# Design review: an antibody Fv against a nuclear transport factor 2 family protein

Target, a nuclear transport factor 2 family protein: MSDNKFKMVDGLDQPVSDYLAIMQCLNQYCHVVDRGSVEQIVAMFTDDAVLLTTYQNNDGFGGKFEGRAAIRTWYEDYDRDVRAGRRHRRHKISVPFITIDGETATSVCYLDSSTVLESANTLQVSSGRYDDKLVKSDGTWLFQERVINIHHVHQVEAFDELG

Starting Fv, numbered sequentially along each chain: VH: QVQLQQPGSELVRPGASVKLSCKASGYDIDSFGLHWVKQRPGQGLEWIGNILSWLDKINYNEKFKRKATLTVDTSSNTAYMELSSLTSEDSAVYFCTVINKGYWGQGTSVTVSS VL: DVVMTQTPLSLPVSLGDQASISCRSSQSLLHINGLSLLHWYLQKPGQSPKLLIYKITNRASGVPDRFSGSGSGTDFTLKISRVEAEDLGVYFCSQQGELPVTFGGGTKLEIK

A model of the two together, with the target as the first chain:
């Protein structure tokens, strides 16, 4: 059972460098998922991390994946089925809401992504949310849990481009 | 080996309720969505809804929103569907399934008779 | 709701024949990931449905290669190259990309 109540916080009560490092981790994921290798993506997760994915509350496109091996398989399928045949892939996130407790943290941010489907020359846009648990391991923040929940997807005809 | 165990049959009276069980073995029930499907004799398949335990989210087919209530008990690895205000139109076989992985229970035959 | 229309409703065959079953959706099943969650099931009397083909073309584990799926958009086909006795039963297509999940009405594959 989930708790939908929002927990208020009183500003930044942990080192600013940890907030910035977590923000950089979240930003790096966006670039790696757009342009990086599956191995680079998986390296952002702890060995026993959990990835949870859903699309418009439909589990046909995802589920729960435990450990790097299962997560790697999911991103290999993503690379084959979702990345292929697209250009200008862009994942964009909101400024995250971060709570830090020593060497662990949580983060919530909104996701907006876009891509052009080459086969149809159409713009695809999606919106969703990342809910994350992170741990600091050997000076680096890694995902211990990442929940990817895609709320909306739209296909739009691309505007005619000059050139 | 993944199995979804359902009782074979239920005989119930009109107007009553019944709670159907679906016990998972071979995997953790909160790892995938658990779906329920209705099949009346000689007829096609109707999706009732699913429960996504890791998100605490339940989706219902609008046709069944006031008929069915879905729950999961992760400690016993068991899903439940309660059907209320039973009528003869509720007489059917009800399957639980991890539908996108192809795991299906054997179905519970519910007979509503006066 | 996405309506799935199967034809034929009944398909009498002789063993060894090729069989072809059509499934048409009321809207395109092509989704954001380039995937179409269009699946095929076989149900034998007194049994639960058994997954044969997932995502249009992929055979589930243990399904013989005489089964093949094809199609795109709104039109999908299941083919059986050489019907065997174990293939008899009712075939259903299903779309699972939009909620509610919906099924075709079924095609009964039976001996002439």
């Amino acid at each position: 059972m989930s708790d939908n109540k929002f927990k208020m916080v009183d500003g930044l009560d942990q080192p600013v460098s940890d907030y910035l490092a977590i923000m950089q981790c979240l930003n790096q994921y966006c670039h790696v998922v757009d342009r990086g290798s599956v191995e680079q993506i998986v390296a952002m997760f702890t060995d026993d991390a959990v990835l949870l994915t859903t699309y418009q509350n439909n589990d046909g496109f995802g589920g729960k994946f435990e450990g790097r091996a299962a997560i790697r398989t999911w991103y290999e399928d993503y690379d084959r089925d979702v990345r292929a045949g697209r250009r200008h892939r862009r994942h964009k996130i909101s400024v995250p809401f971060i709570t830090i407790d020593g060497e662990t943290a949580t983060s919530v941010c909104y996701l907006d992504s876009s891509t052009v489907l080459e086969s149809a020359n159409t713009l695809q846009v999606s919106s969703g949310r990342y809910d994350d648990k992170l741990v600091k391991s050997d000076g680096t923040w890694l995902f211990q849990e990442r929940v990817i929940n895609i709320h909306h997807v739209h296909q739009v005809e691309a505007f005619d481009e000059l050139g | 080996q993944v199995q979804l165990q359902q009782p074979g049959s239920e005989l119930v009276r009109p107007g009553a309720s019944v709670k159907l069980s679906c016990k998972a073995s071979g995997y953790d029930i909160d790892s995938f969505g658990l779906h329920w499907v209705k099949q009346r004799p000689g007829q096609g398949l109707e999706w009732i809804g699913n429960i996504l335990s890791w998100l605490d989210k339940i989706n219902y087919n609008e046709k069944f929103k006031r008929k069915a209530t879905l729950t999961v008990d992760t400690s016993s690895n068991t899903a439940y569907m309660e059907l209320s205000s039973l009528t003869s139109e509720d007489s059917a076989v009800y399957f639980c399934t991890v539908i996108n992985k192809g795991y299906w229970g054997q179905g519970t035959s519910v007979t509503v008779s006066s | 709701d996405v309506v799935m229309t199967q034809t034929p409703l009944s398909l009498p065959v002789s063993l060894g024949d090729q069989a072809s079953i059509s499934c048409r959706s009321s809207q395109s099943l092509l989704h954001i990931n380039g995937l179409s969650l269009l699946h095929w099931y076989l149900q034998k009397p007194g049994q639960s449905p058994k997954l044969l083909i997932y995502k249009i073309t992929n055979r589930a584990s243990g399904v013989p290669d005489r089964f093949s799926g094809s199609g795109s958009g709104t039109d999908f086909t299941l083919k059986i190259s050489r019907v065997e006795a174990e293939d008899l039963g009712v075939y259903f297509c299903s779309q699972q990309g939009e909620l509610p999940v919906t099924f075709g009405g079924g095609t009964k594959l039976e001996i002439k």

All structures and binding effects here are computational predictions, not experimental measurements.

## The loops around target Asp59

Introducing H:L52R into the binder lowers its predicted affinity for the target. (H: and L: mark the heavy and light chains; unprefixed residues are the target's.) In CDR-H2, H:Leu52 rests against Asn57 and Asp59. Arginine might seem suited to a nearby aspartate, but this mutant cannot be placed reliably, so no contact explains the loss. The starting design remains the current lead.

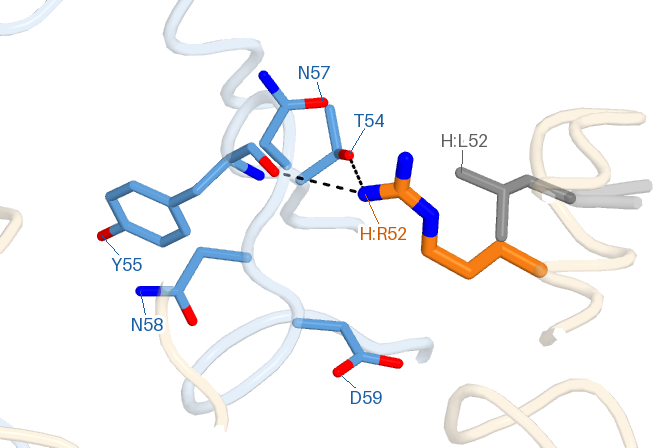
H:L52R near target Thr54, Asn57 and Asp59, with the old side chain gray, the new one orange and target residues blue. Here and below, any dashes link polar atoms that lie close in one sampled model; a bond that most other predictions lack is treated as absent in the text.

As far as predicted binding goes, combining H:L52R, H:N100Q, L:N33A and L:Q96N is beneficial, and this mutant becomes the current lead. The pose shifts, and H:Arg52 hydrogen-bonds to the backbone of Tyr55 and Asn58. In CDR-H3, the longer H:Gln100 bonds to the backbone of Gly62 instead of Asp59 and lies against Gly60 and Phe61. L:Ala33 meets Tyr55 in place of Phe61 and Val82, while L:Asn96 loses a backbone bond to Asn58. No single swap can be credited, though the arginine's effect evidently depends on its surroundings.

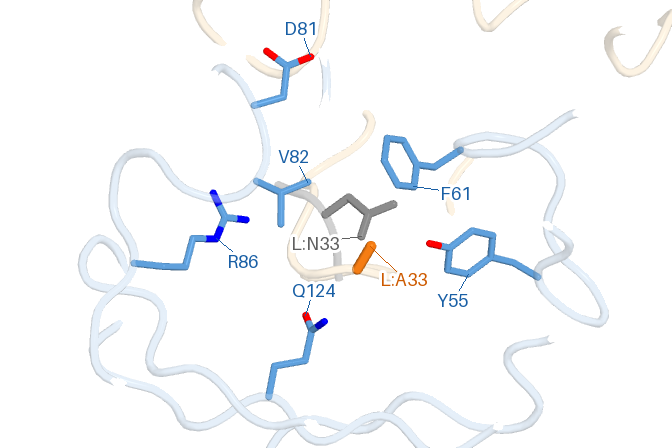
L:N33A with target Tyr55, Phe61 and Val82.

## CDR-L1 and the surrounding loops

The predicted outcome of H:D28H, H:Q100V, L:L30H and L:L35Y is a large loss of binding. The swaps remove a negative charge near Glu66, but also the amide that bonds to Gly62, and they replace the leucines touching Gln155 (L:Leu30) and Phe61 and Asp81 (L:Leu35). With no dependable model of this complex, the cause stays open.

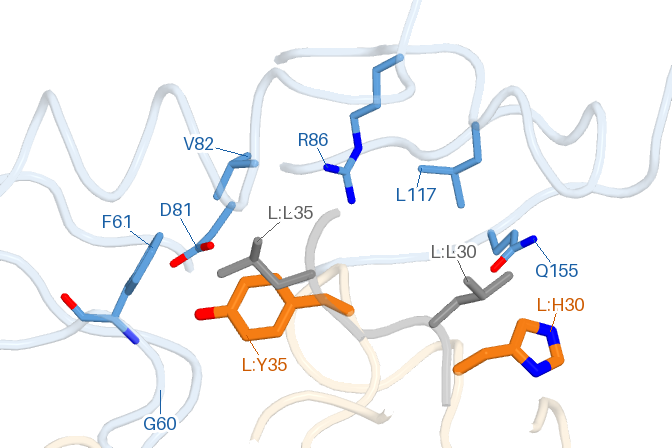
L:L35Y and L:L30H with target Phe61, Asp81 and Gln155.

The binder is changed by L:I32H and L:G97N. What follows for computed binding is no net effect, so neither is kept. Histidine gives up the packing of L:Ile32 on Tyr55, Asn58 and Val153, and L:Asn97 only grazes Asn58, where glycine made a backbone hydrogen bond. Those contacts seem to contribute little in this design.

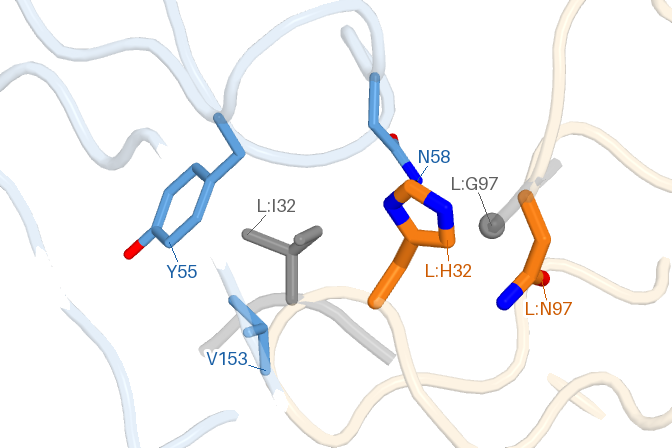
L:I32H and L:G97N with target Tyr55, Asn58 and Val153.

Carrying L:G34N, the binder forms a modelled interaction that roughly matches that of the current lead, which stays in place. Glycine's backbone bonds to Arg86 and Gln124 fade to light contact, and L:Ile32 leaves Tyr55 and Asn58. The contacts do not explain why this costs so little.

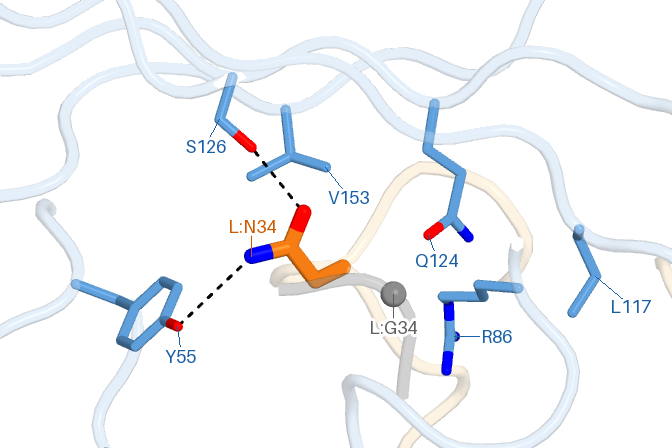
L:G34N with target Tyr55, Arg86 and Gln124.

## CDR-H1, CDR-H2 and the light-chain loops

With H:F32Q, H:R52Q, H:K57T and L:L30H in place, predicted binding stays level, and the current lead is retained. H:Gln32 trades packing on Phe65 for a bond to the Gly62 backbone. H:Gln52 bonds to Thr54 and the Asn57 backbone, H:Thr57 settles against Asn57, and L:His30 loses Gln155. Gains and losses may cancel, and a positive charge at H:52 appears dispensable in this combination.

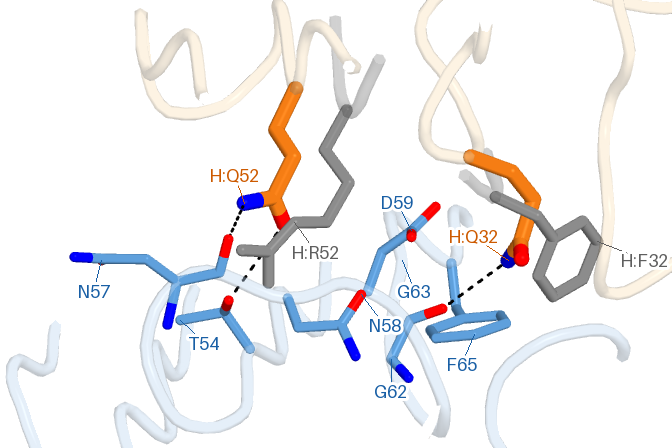
H:R52Q and H:F32Q with target Thr54, Asn57, Gly62 and Phe65.

Introducing H:N50Y, L:G34N, L:L37Y and L:N96Q sharply lowers predicted affinity. In the current lead, H:Asn50 bonds to Asp59 and L:Leu37 sits against Gly60; the mutant yields no trustworthy placement. Since L:G34N is neutral alone and L:N96Q restores a starting residue, crowding of the target loop by the two tyrosines is a plausible cause.

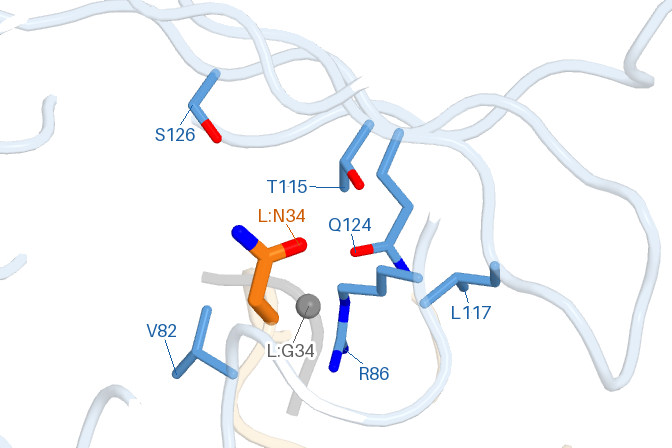
L:G34N with target Val82, Arg86 and Gln124.

As far as modelled binding goes, pairing H:D30G with L:L30T is neutral, and the pair is not carried forward. Glycine forfeits the salt bridge from H:Asp30 to Lys64, while L:Thr30 replaces packing on Gln155 with a hydrogen bond from its own backbone. Either the salt bridge is worth little or the new bond offsets it.

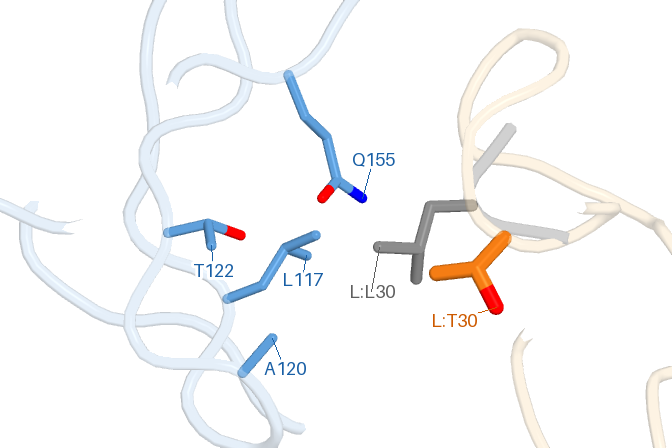
L:L30T with target Leu117, Thr122 and Gln155.

The computed outcome of H:F32I, L:I32Y, L:L35N and L:N96T is a steep loss of binding. Three packing residues change together: H:Phe32 on Phe65, L:Ile32 on Tyr55, Asn58 and Val153, and L:Leu35 on Phe61 and Asp81. A polar asparagine may cover Phe61 poorly, but the structure is too uncertain to single out any swap.

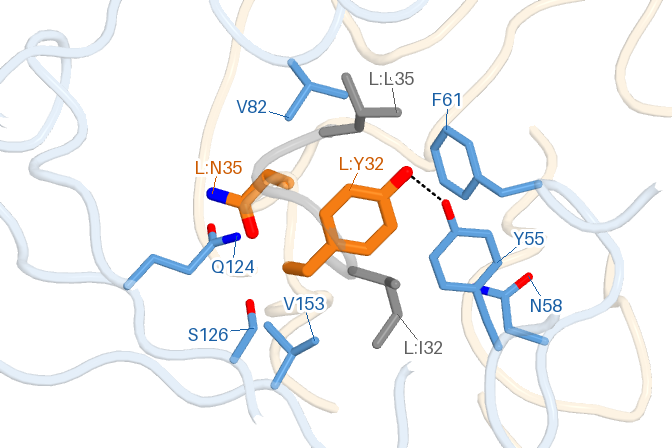
L:I32Y and L:L35N with target Tyr55, Phe61 and Val153.

The binder is changed by H:F32S, H:N50Y, L:N96Y and L:E98H. What follows for predicted binding is severe impairment. H:Ser32 no longer covers Phe65, while L:Tyr96 and L:His98 merely brush the target. H:Tyr50 bonds to the backbone of Asp59 and Gly60, and H:Arg52 gains a salt bridge to Asp59, but the bonds from H:Ser31 to Lys64, H:His35 to Asp59 and H:Gln100 to Gly62 that use those binder side chains disappear. The new contacts apparently cannot replace that network.

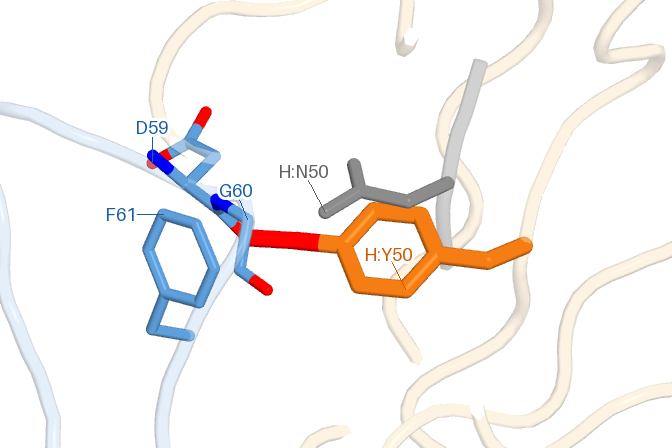
H:N50Y with target Asp59, Gly60 and Phe61.

Carrying H:S31L, the binder forms an interaction predicted to be far weaker than that of the current lead. H:Ser31 holds the backbone of Lys64, on a target strand, through both its own backbone and its hydroxyl. Leucine lacks the hydroxyl and may be too bulky for so close an approach, although no reliable mutant structure confirms this.

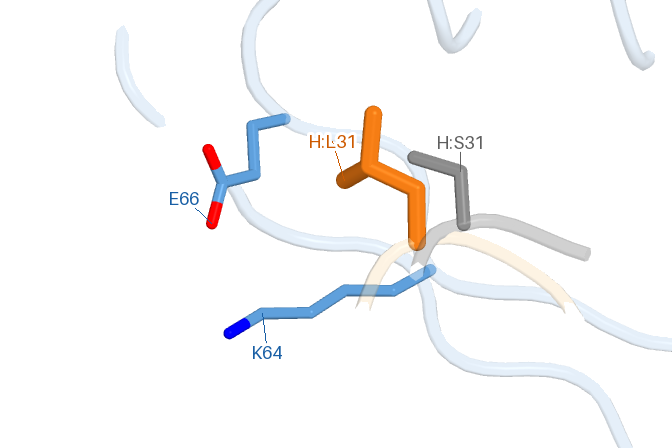
H:S31L with target Lys64 and Glu66.

## The patches around target Leu52 and Tyr55

With H:W54Y and L:H31F in place, predicted binding rises, and this mutant becomes the current lead. H:Tyr54 covers Leu52, Gly63 and Lys64 just as tryptophan does, so the smaller ring seems sufficient. L:Phe31 skims Val153 and Gln155, where histidine skims Gln124 and Val153. These similar contacts do not explain the gain or show which swap supplies it.

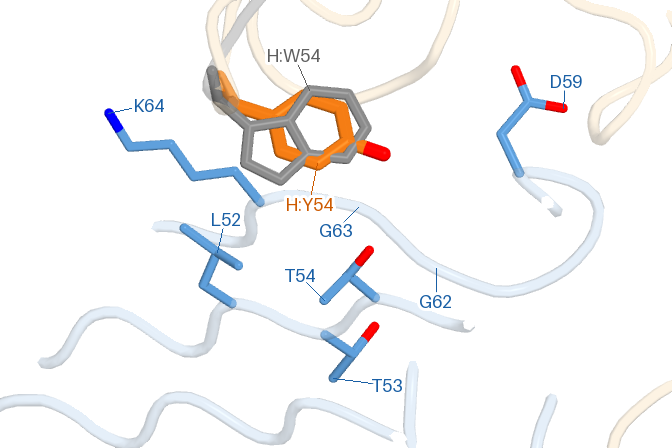
H:W54Y with target Leu52, Gly63 and Lys64.

Introducing H:Y54W and H:Q100N, both returns to starting residues, greatly lowers expected affinity. The ring at H:54 keeps the same partners. The shorter H:Asn100, however, bonds to the Asp59 backbone, giving up packing on Gly60 and Phe61 and bonds to the backbone of Phe61 and Gly62. That points to glutamine's reach as important, though the swap is not tested alone.

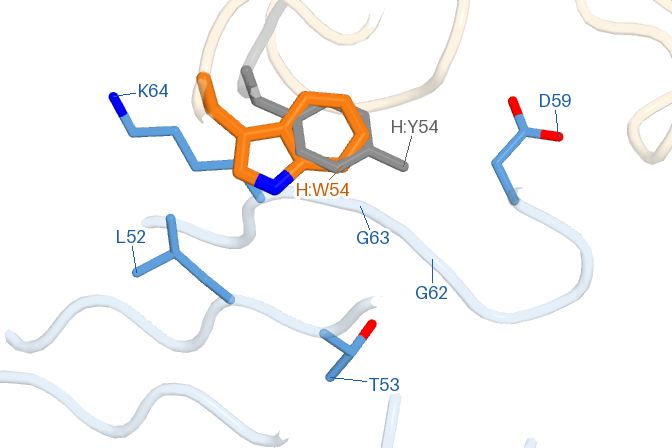
H:Y54W with target Leu52, Gly63 and Lys64.

As far as predicted binding goes, L:I32Y alone is beneficial, and it joins the current lead. Isoleucine touches Tyr55, Asn58 and Val153; tyrosine spreads across Tyr55, Phe61, Val82, Ser126 and Ile150, and its backbone bonds to Gln56. Elsewhere, H:Arg52 gains a bond to Thr54 and H:Lys101 loses a salt bridge to Asp77. The large ring probably fills this mostly hydrophobic patch better than isoleucine or the smaller, polar histidine. The earlier loss involving L:I32Y therefore likely reflects its companion swaps or its different background.

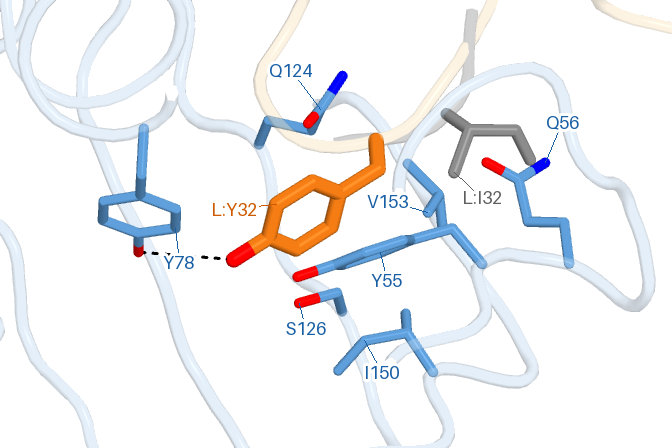
L:I32Y with target Tyr55, Gln56, Ser126 and Ile150.

## The face opposite target Thr54 to Asp59

The modelled outcome of H:G33Y and H:R52Y is a large loss of binding. H:Tyr33 presses on Asp59, which glycine hardly reaches. H:Tyr52 abandons arginine's bonds to Thr54, Asn57 and Asn58 for the backbone of Gly63 and Lys64. The pose shifts and L:Phe31 leaves Phe61, suggesting that added bulk here disturbs the light chain's fit too.

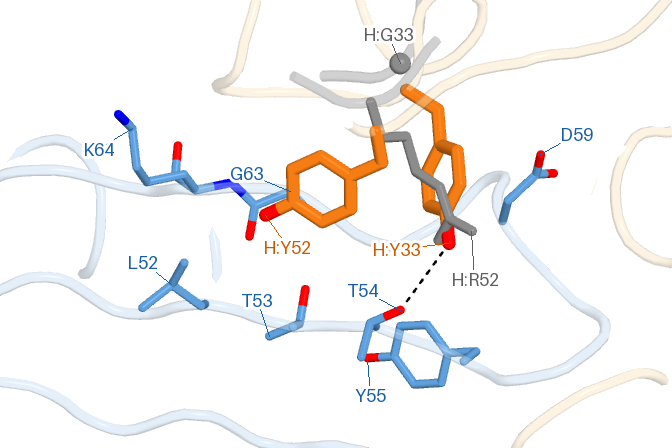
H:R52Y and H:G33Y with target Thr54, Asp59, Gly63 and Lys64.

The binder is changed by H:N50K, H:R52H, L:L37H and L:K55Q. What follows for computed binding is major impairment. H:His52 touches Asp59 but makes none of arginine's hydrogen bonds. In CDR-L2, uncharged L:Gln55 loses the salt bridge to Asp81, and L:Leu35 also leaves that helix residue. New bonds from H:Lys50 to the Asn57 backbone and from L:His37 to Asn58 seem too little to compensate.

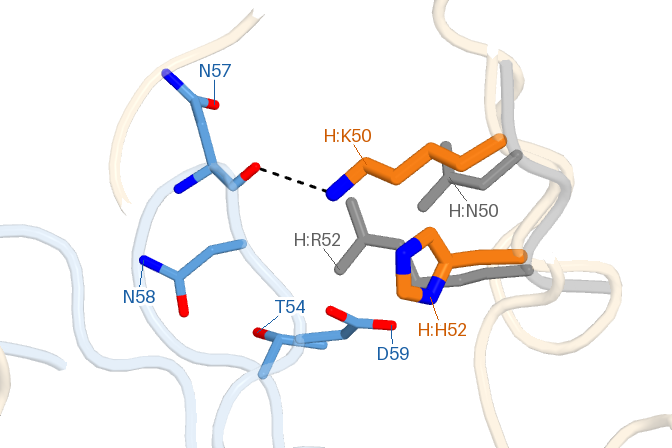
H:R52H and H:N50K with target Thr54, Asn57, Asn58 and Asp59.

Carrying H:D30Y, H:G33H, H:L55D and H:D56R, the binder forms a predicted interaction far weaker than that of the current lead. H:Tyr30 loses the Lys64 salt bridge, H:Asp55 loses leucine's packing on Thr54, and H:Arg56 finds no lasting partner. H:His33 lies against Asp59, while the unchanged H:Arg52 loses its hydrogen bonds. Bulk at H:33 is again a suspect, though not an isolated one.

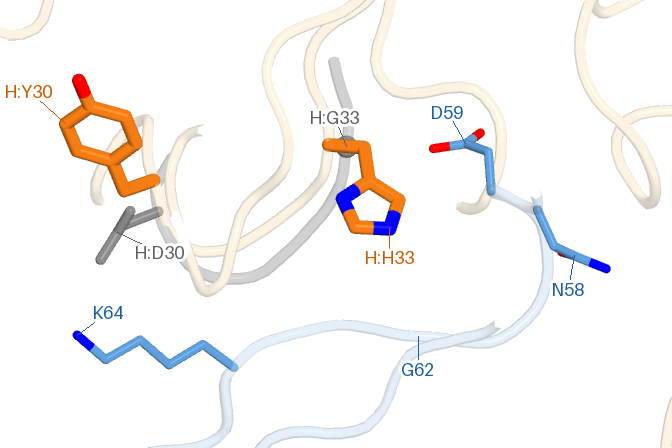
H:G33H and H:D30Y with target Asp59 and Lys64.

## The whole interface

The best design carries H:L52R, H:W54Y, H:N100Q, L:H31F, L:I32Y, L:N33A and L:Q96N. It is predicted to bind far better than the starting Fv, and its interface is modelled with confidence.

Final sequence: VH: QVQLQQPGSELVRPGASVKLSCKASGYDIDSFGLHWVKQRPGQGLEWIGNIRSYLDKINYNEKFKRKATLTVDTSSNTAYMELSSLTSEDSAVYFCTVIQKGYWGQGTSVTVSS VL: DVVMTQTPLSLPVSLGDQASISCRSSQSLLFYAGLSLLHWYLQKPGQSPKLLIYKITNRASGVPDRFSGSGSGTDFTLKISRVEAEDLGVYFCSQNGELPVTFGGGTKLEIK

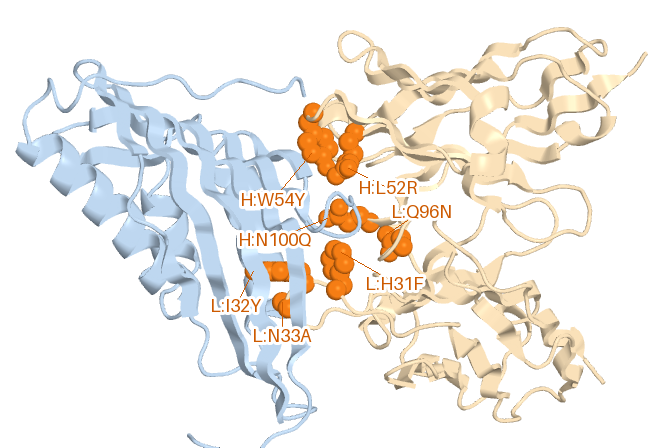
The final complex, with the target pale blue, the binder pale orange and side chains that differ from the start as orange spheres.

Along the target stretch from Thr54 to Lys64, the predictions favor polar side chains that reach its backbone: a small serine at H:31, glutamine at H:100, and a flexible hydrogen-bond donor at H:52. Arginine serves there only alongside other swaps, and glutamine is tolerated in one combination. H:His35 adds a bond to Asp59.

Around that stretch, they favor aromatic and hydrophobic packing. The clearest case is L:Tyr32 on the patch formed by Tyr55, Phe61, Val82 and Ile150. Less directly supported are L:Phe31 beside it, H:Tyr54 on Leu52, H:Phe32 on Phe65 and leucines at H:55, L:35 and L:37, as is the L:Lys55 salt bridge to Asp81. H:30, L:30, L:34 and L:97 each tolerate at least one swap.

The predictions argue against leucine at H:31 and, from combined swaps only, against large side chains at H:33 and H:50, rings at H:52 and L:37, and shorter residues at H:100. Near Asp59 and Gly60, they favor preserving the existing hydrogen bonds over adding bulk.